The binder covers a surface of its target, a DUF2693 domain-containing protein, made mostly of strands and loops, where lysines and arginines lie among polar and hydrophobic side chains. The binder itself is a helical minibinder of 80 residues. All structures and outcomes here are computed predictions, and none comes from an assay.

Target sequence: MTNKYDSLTEAQKTKVRKHLSGLFLNGNVSFRFYKKDGTLRDSVGCLDQAVMEANNALPKEKSEPEQKPINLNVFKYFDLDKKAWRSFNLSSLEDVMEVKFDDLIDKIILNP

Starting binder: SFIEDMWDDILNDLKELFDLAKKVGSKKAKEIKNKAKEKKKDTEKVMKNSKDEKEIVDVLLYLEDFAEDGVDELEAELNS

Co-folded model of the target and the binder:
């Protein structure tokens, strides 16, 4: 049902998270994840500073989000359809930019 | 913490839900608002009492979904 994200080591999870963050920072990312009720949600989001400014959604300055990612499963993004911040579990992610998450994980882990 | 960040984001969603429910003003809108208030209280109890981070994250994600679905339902009623 879920992907293989939970079976990764912490170092591997950190590498996957860094790659995903890069995608969201560089543009709009289309992806699908399973909600808690089991339904698949089609989502488009970003971490683009200009989009966040236009929606009064900039994170607080001097925040320390990257210094210690306390939970390696929860991923936060700005949802472009809802114009709001949203979180989801990476272990519930089906695909990113039409690439199955398991395949993307393999690509990231195999190309250090 | 990331839990506090998630909570703050959800509070913003709930504020939107409550504002829309007031604007719609129907019996259904009041029911959605009351259910959201109940879910918020249940979530607060888990956040206060639980020592299990996964349990806390699960109820936060569940409330996030509830707020999103509630806003969608209220917007649909407003536009009908």
């Amino acid at each position: 049902m879920t992907n293989k994200y939970d079976s990764l080591t912490e170092a591997q999870k950190t590498k996957v998270r860094k790659h995903l963050s890069g995608l969201f920072l560089n543009g709009n990312v289309s992806f699908r994840f399973y909600k808690k009720d089991g339904t698949l949600r089609d989502s488009v989001g970003c971490l683009d500073q200009a989009v966040m400014e236009a929606n009064n959604a900039l994170p607080k300055e001097k925040s320390e989000p990257e210094q210690k990612p306390i939970n390696l499963n929860v991923f936060k993004y700005f949802d472009l359809d809802k114009k709001a911040w949203r979180s989801f579990n990476l272990s519930s992610l089906e695909d990113v930019m039409e690439v199955k998450f398991d395949d993307l994980i393999d690509k990231i882990i195999l190309n250090p | 913490s990331f839990i506090e960040d998630m909570w703050d984001d959800i509070l913003n969603d709930l504020k939107e839900l409550f504002d829309l429910a007031k604007k719609v003003g129907s019996k259904k809108a009041k029911e959605i608002k009351n259910k959201a208030k109940e879910k918020k209280k249940d979530t607060e109890k888990v956040m206060k009492n639980s020592k299990d981070e996964k349990e806390i994250v699960d109820v936060l994600l569940y409330l996030e979904d509830f707020a999103e679905d509630g806003v969608d339902e209220l917007e649909a009623e407003l536009n009908s």

Each mutant is made from, and compared with, the incumbent, meaning the best design so far. Edits are always to the binder.

Problem: What would you expect D9Q in helix 1 and E64Q in helix 3 to do to binding strength, if anything?

Solution: Probably nothing, so the incumbent stays. Q9 still rests against target W85 but loses the salt bridge to target K76, which binder D5 takes up. Q64 keeps the glutamate's contact with target R86 and its hydrogen bond to the target S87 backbone. Neither charge seems essential.

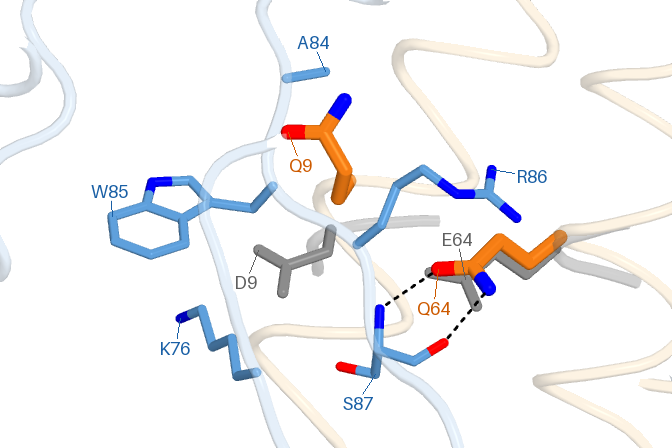
D9Q and E64Q near target K76, W85, R86 and S87, with old side chains gray, new ones orange and target residues blue. Throughout, dashed lines are the polar contacts of just the one model drawn; a bond that most other predictions lack is treated as absent in the text.

Problem: True or false: D9V with E64P changes predicted binding very little.

Solution: False; predicted binding deteriorates sharply. No reliable bound arrangement emerges, so contacts cannot be compared. Valine cannot form a salt bridge with target K76, and proline may distort helix 3, but their effects are not separated.

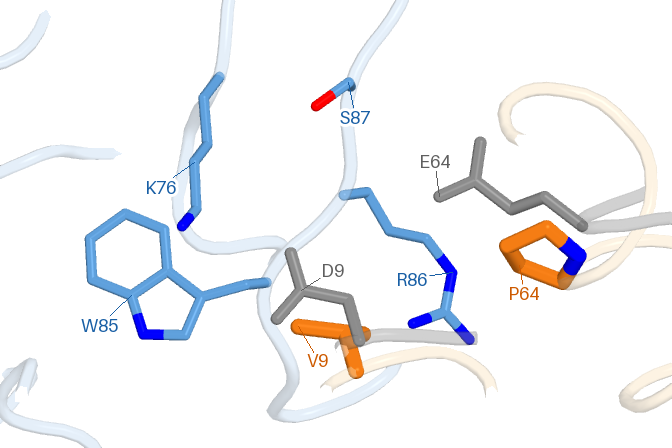
D9V and E64P with target K76, W85, R86 and S87.

Problem: Does D9Q with E64R make the modelled binder stickier?

Solution: No, it is predicted to be far less sticky. Its placement on the target becomes uncertain. Since D9Q is tolerated alongside E64Q, suspicion falls on the new arginine, which may repel target R86.

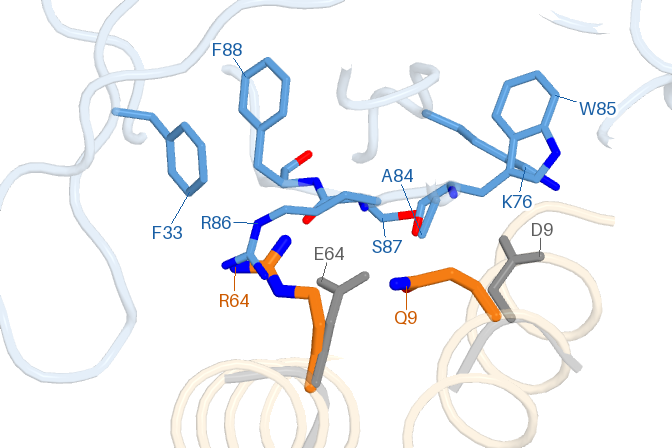
D9Q and E64R, laid onto the incumbent's pose, with target K76, W85, R86 and S87.

Problem: What would you expect E68G, in helix 3, to do to binding?

Solution: Probably weaken it. Binder E68 forms salt bridges with target K35, R41 and R86 and lies against target K82. Glycine offers only a backbone hydrogen bond to K82. Binder D69 also pairs with that lysine now, apparently without making up the loss.

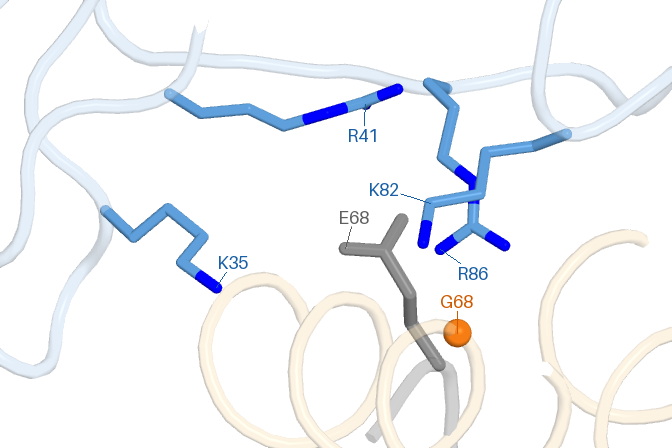
E68G with target K35, R41, K82 and R86.

Problem: True or false: compared with the incumbent, E68M changes computed binding very little.

Solution: False; computed binding deteriorates. Methionine reaches target R86 but forms none of the glutamate's salt bridges, suggesting that length cannot substitute for charge.

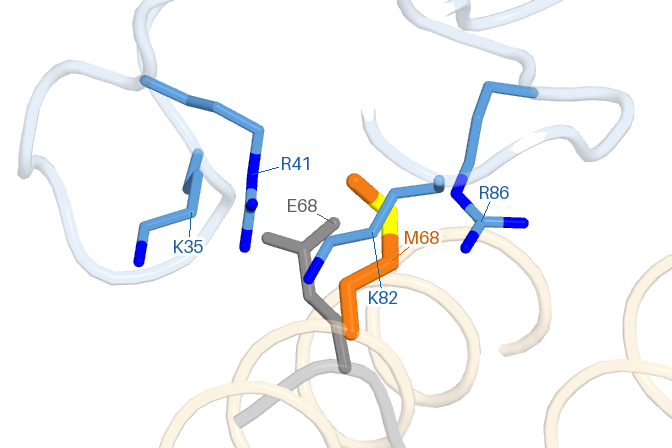
E68M with target K35, R41, K82 and R86.

Problem: Is E68Y predicted to make this binder stickier?

Solution: No, the prediction is less sticky. Tyrosine lies against target R41, K82 and R86, while binder D65 and D69 gain salt bridges to R41. Even so, this basic cluster seems to prefer an acid at binder position 68.

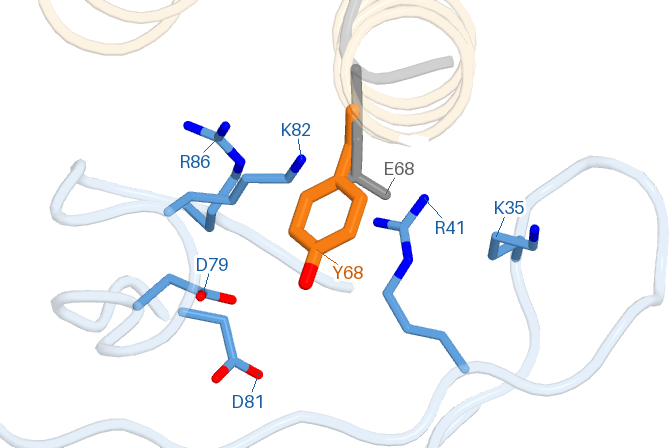
E68Y with target K35, R41, K82 and R86.

Problem: What would you expect D8M, in helix 1, to do to binding, if anything?

Solution: Probably nothing, and the edit is not kept. Neither aspartate nor methionine makes lasting contact with the target here, which may explain the indifference.

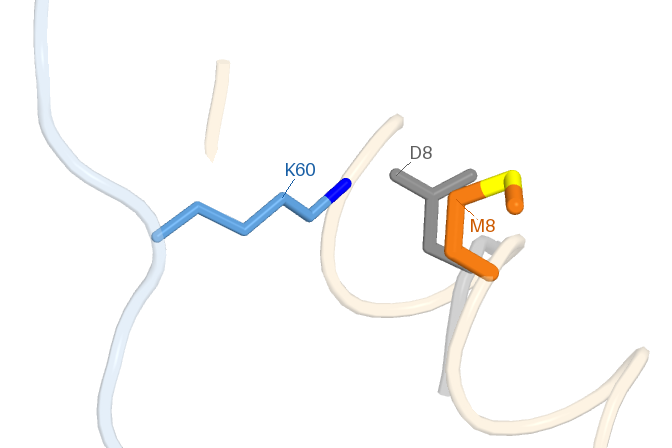
D8M with target K60.

Problem: True or false: Y62F, in helix 3, changes predicted binding very little.

Solution: True, so the incumbent stays. Tyrosine only grazes target K36, whereas phenylalanine, lacking the hydroxyl, settles against it. Binder D58 meanwhile loses its packing against that lysine, so the changes may cancel.

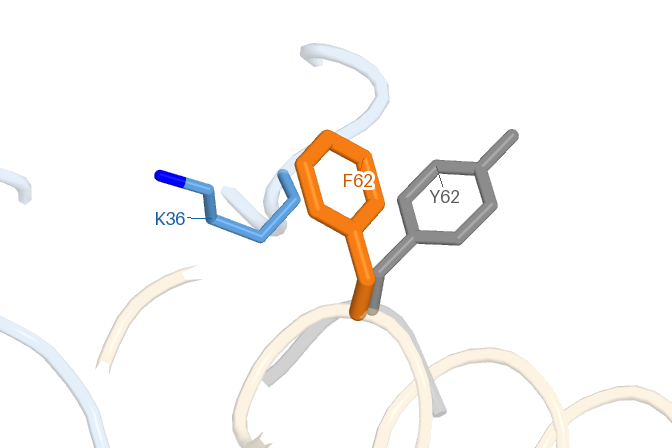
Y62F with target K36.

Problem: Does L61F, in helix 3, make the modelled binder stickier?

Solution: Yes, it is predicted to be stickier, and this mutant becomes the incumbent. Leucine touches target K36 and S87; phenylalanine keeps these and reaches target V74, F88 and N89. Binder F2 also gains contact with V74, while binder D58 loses its packing against K36. The broad ring probably covers the target's strands more fully.

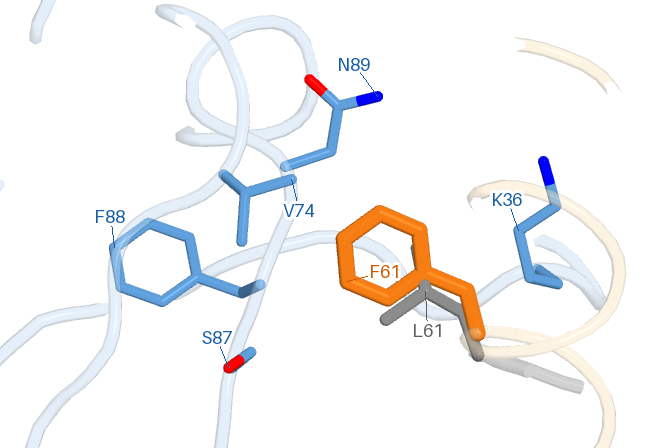
L61F with target K36, V74, S87, F88 and N89.

Problem: What would you expect D9Q with E68K to do to binding?

Solution: Probably weaken it greatly. The mutant finds no dependable position on the target. Q9 removes the charge that pairs with target K76, and K68 would face the like charges of target K35, R41 and R86. Repulsion is plausible, though this pair of edits cannot establish it.

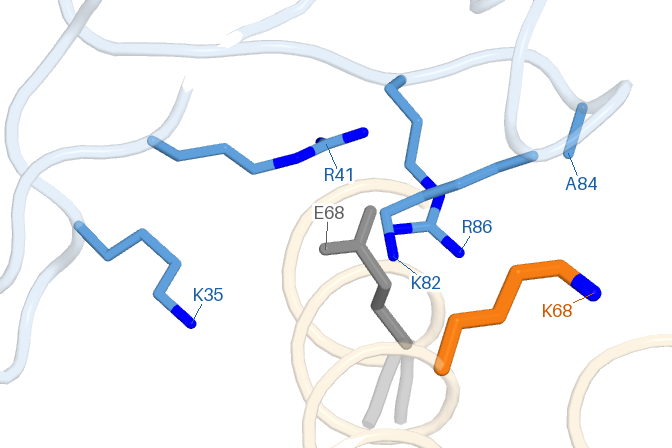
E68K with target K35, R41, K82 and R86.

Problem: True or false: F2E with M6F, both in helix 1, changes computed binding very little.

Solution: False; computed binding improves, and both edits join L61F in the incumbent. Binder position 2 trades packing against target N71 and V74 for a hydrogen bond to the N71 backbone. At binder position 6, phenylalanine keeps methionine's contact with V74 and adds target S87, residues that binder F61 also touches. Either edit, or both, could supply the gain.

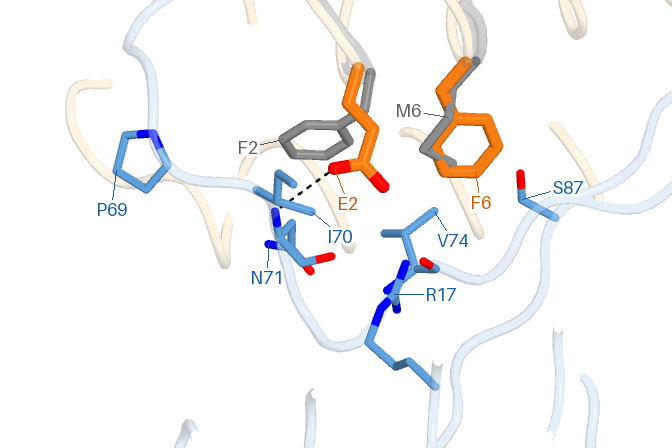
F2E and M6F with target R17, I70, N71, V74 and S87.

Problem: Is E2S, together with D69Y in helix 3, predicted to make the binder stickier?

Solution: No, the prediction is far less sticky. No trustworthy complex is available to show why. Serine may be too short for the glutamate's hydrogen bond to target N71. Tyrosine removes a like charge near target D37, but also the acid that pairs with target K35. Neither edit can be singled out.

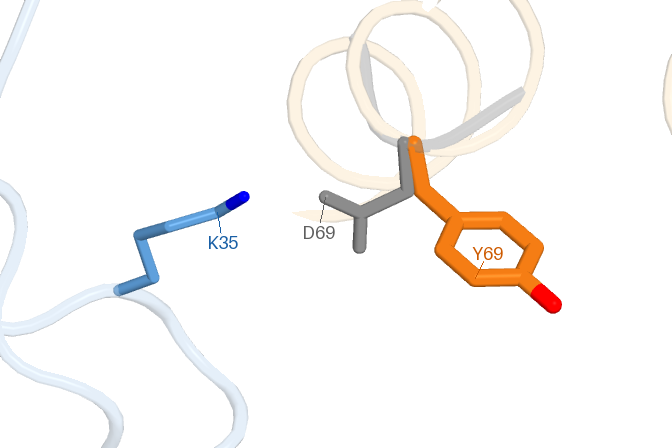
D69Y, laid onto the incumbent's pose, with target K35.

Problem: What would you expect S1Y, at the binder's N-terminal tip, to do to binding?

Solution: Probably weaken it. Serine has no persistent target contact, and tyrosine merely brushes target Q67 and P69. Binder E2 and E53 lose their hydrogen bonds to target N71, so the bulky ring may disturb the fit against that loop.

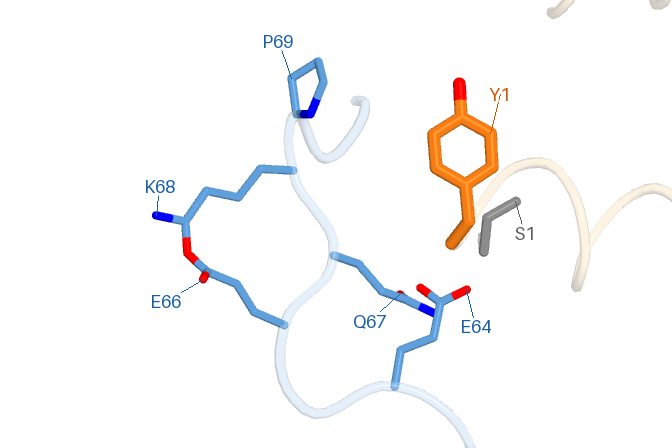
S1Y with target E66, Q67, K68 and P69.

Problem: True or false: compared with the incumbent, F6L changes predicted binding very little.

Solution: False; predicted binding deteriorates. Leucine retains target V74 but misses target S87, against which binder E64 also stops packing. New salt bridges, from binder E2 to target R17 and binder D5 to target K76, apparently cannot replace the ring's coverage.

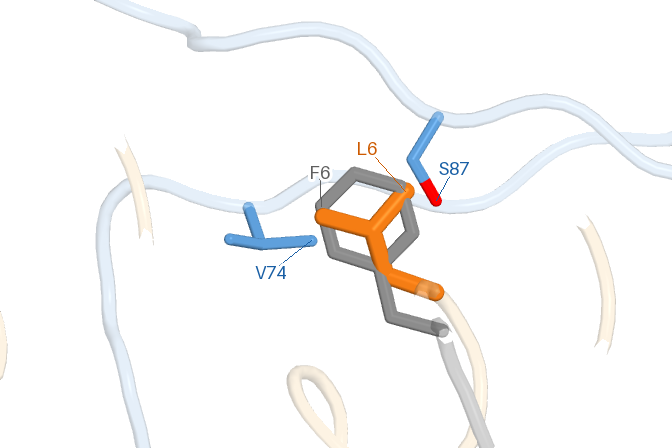
F6L with target V74 and S87.

Problem: Does F6V make the modelled binder stickier?

Solution: No, it is predicted to be far less sticky. Valine only skims target V74 and S87, and binder E64 loses both its packing and its hydrogen bond to S87. Taken with leucine, this suggests that the cost grows as the side chain at position 6 shrinks.

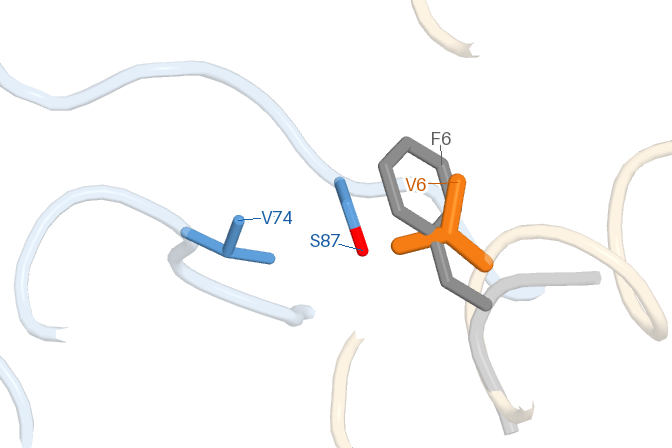
F6V with target V74 and S87.

Problem: What would you expect E64R alone to do to binding?

Solution: Probably weaken it greatly. Glutamate lies against target R86 and S87 and hydrogen-bonds to the S87 backbone, whereas the arginine mutant cannot be placed reliably. Given the earlier tolerance of glutamine, added bulk or positive charge beside R86 is a likelier cause than loss of the acid.

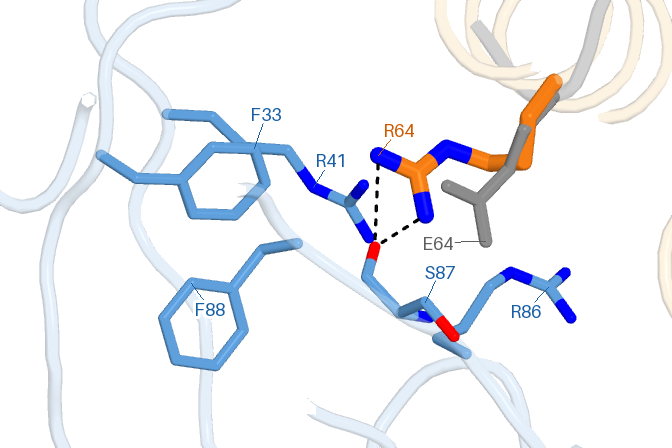
E64R with target R41, R86, S87 and F88.

Problem: True or false: F61I changes computed binding very little.

Solution: False; computed binding deteriorates sharply. Isoleucine keeps target K36 but gives up V74, S87, F88 and N89. Binder F6 also loses V74, and binder E2 and E53 lose their hydrogen bonds to target N71. The ring may help seat both contacting helices in a way that a smaller, branched side chain cannot.

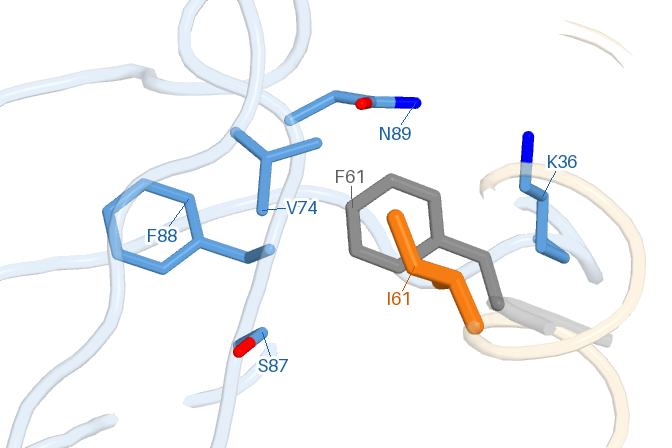
F61I with target K36, V74, S87, F88 and N89.

Problem: Is E68K alone predicted to make this binder stickier?

Solution: No, the prediction is far less sticky. No convincing bound arrangement remains, even with binder D9 intact. Reversing the charge probably turns attraction to target K35, R41 and R86 into repulsion, consistent with the milder losses from uncharged replacements.

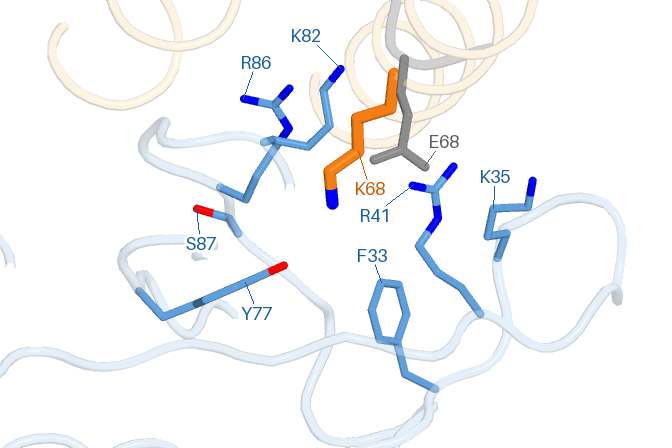
E68K with target K35, R41, K82 and R86.

The best design overall carries F2E, M6F and L61F, and is predicted to bind far better than the starting binder.

Final binder: SEIEDFWDDILNDLKELFDLAKKVGSKKAKEIKNKAKEKKKDTEKVMKNSKDEKEIVDVLFYLEDFAEDGVDELEAELNS

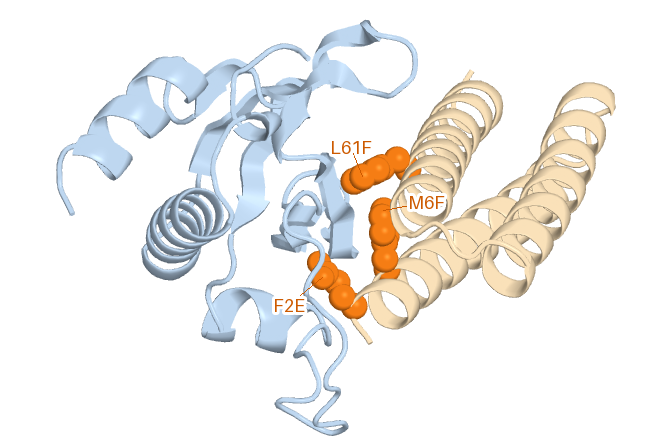
The whole final complex, with the target pale blue, the binder pale orange and the side chains changed by F2E, M6F and L61F as orange spheres.

The predictions favor a binder that combines aromatic packing with well-placed acids. Phenylalanines at binder positions 6 and 61 cover target V74 and S87, with F61 extending to target K36, F88 and N89. Binder position 68 does best as glutamate, facing target K35, R41 and R86, while binder D58, D65, D69 and D72 supply further salt bridges whose individual worth is untested. Binder position 64 suits glutamate, or apparently glutamine, hydrogen-bonded to the target S87 backbone. Hydrogen bonds from binder E2 and E53 to target N71 also seem worth preserving, whereas binder positions 8, 9 and 62 tolerate some change.

The predictions disfavor smaller aliphatic side chains at binder positions 6 and 61, uncharged ones at 68, tyrosine at 1, possibly proline within helix 3, and positive charge at 64 or 68, where the target already presents its own.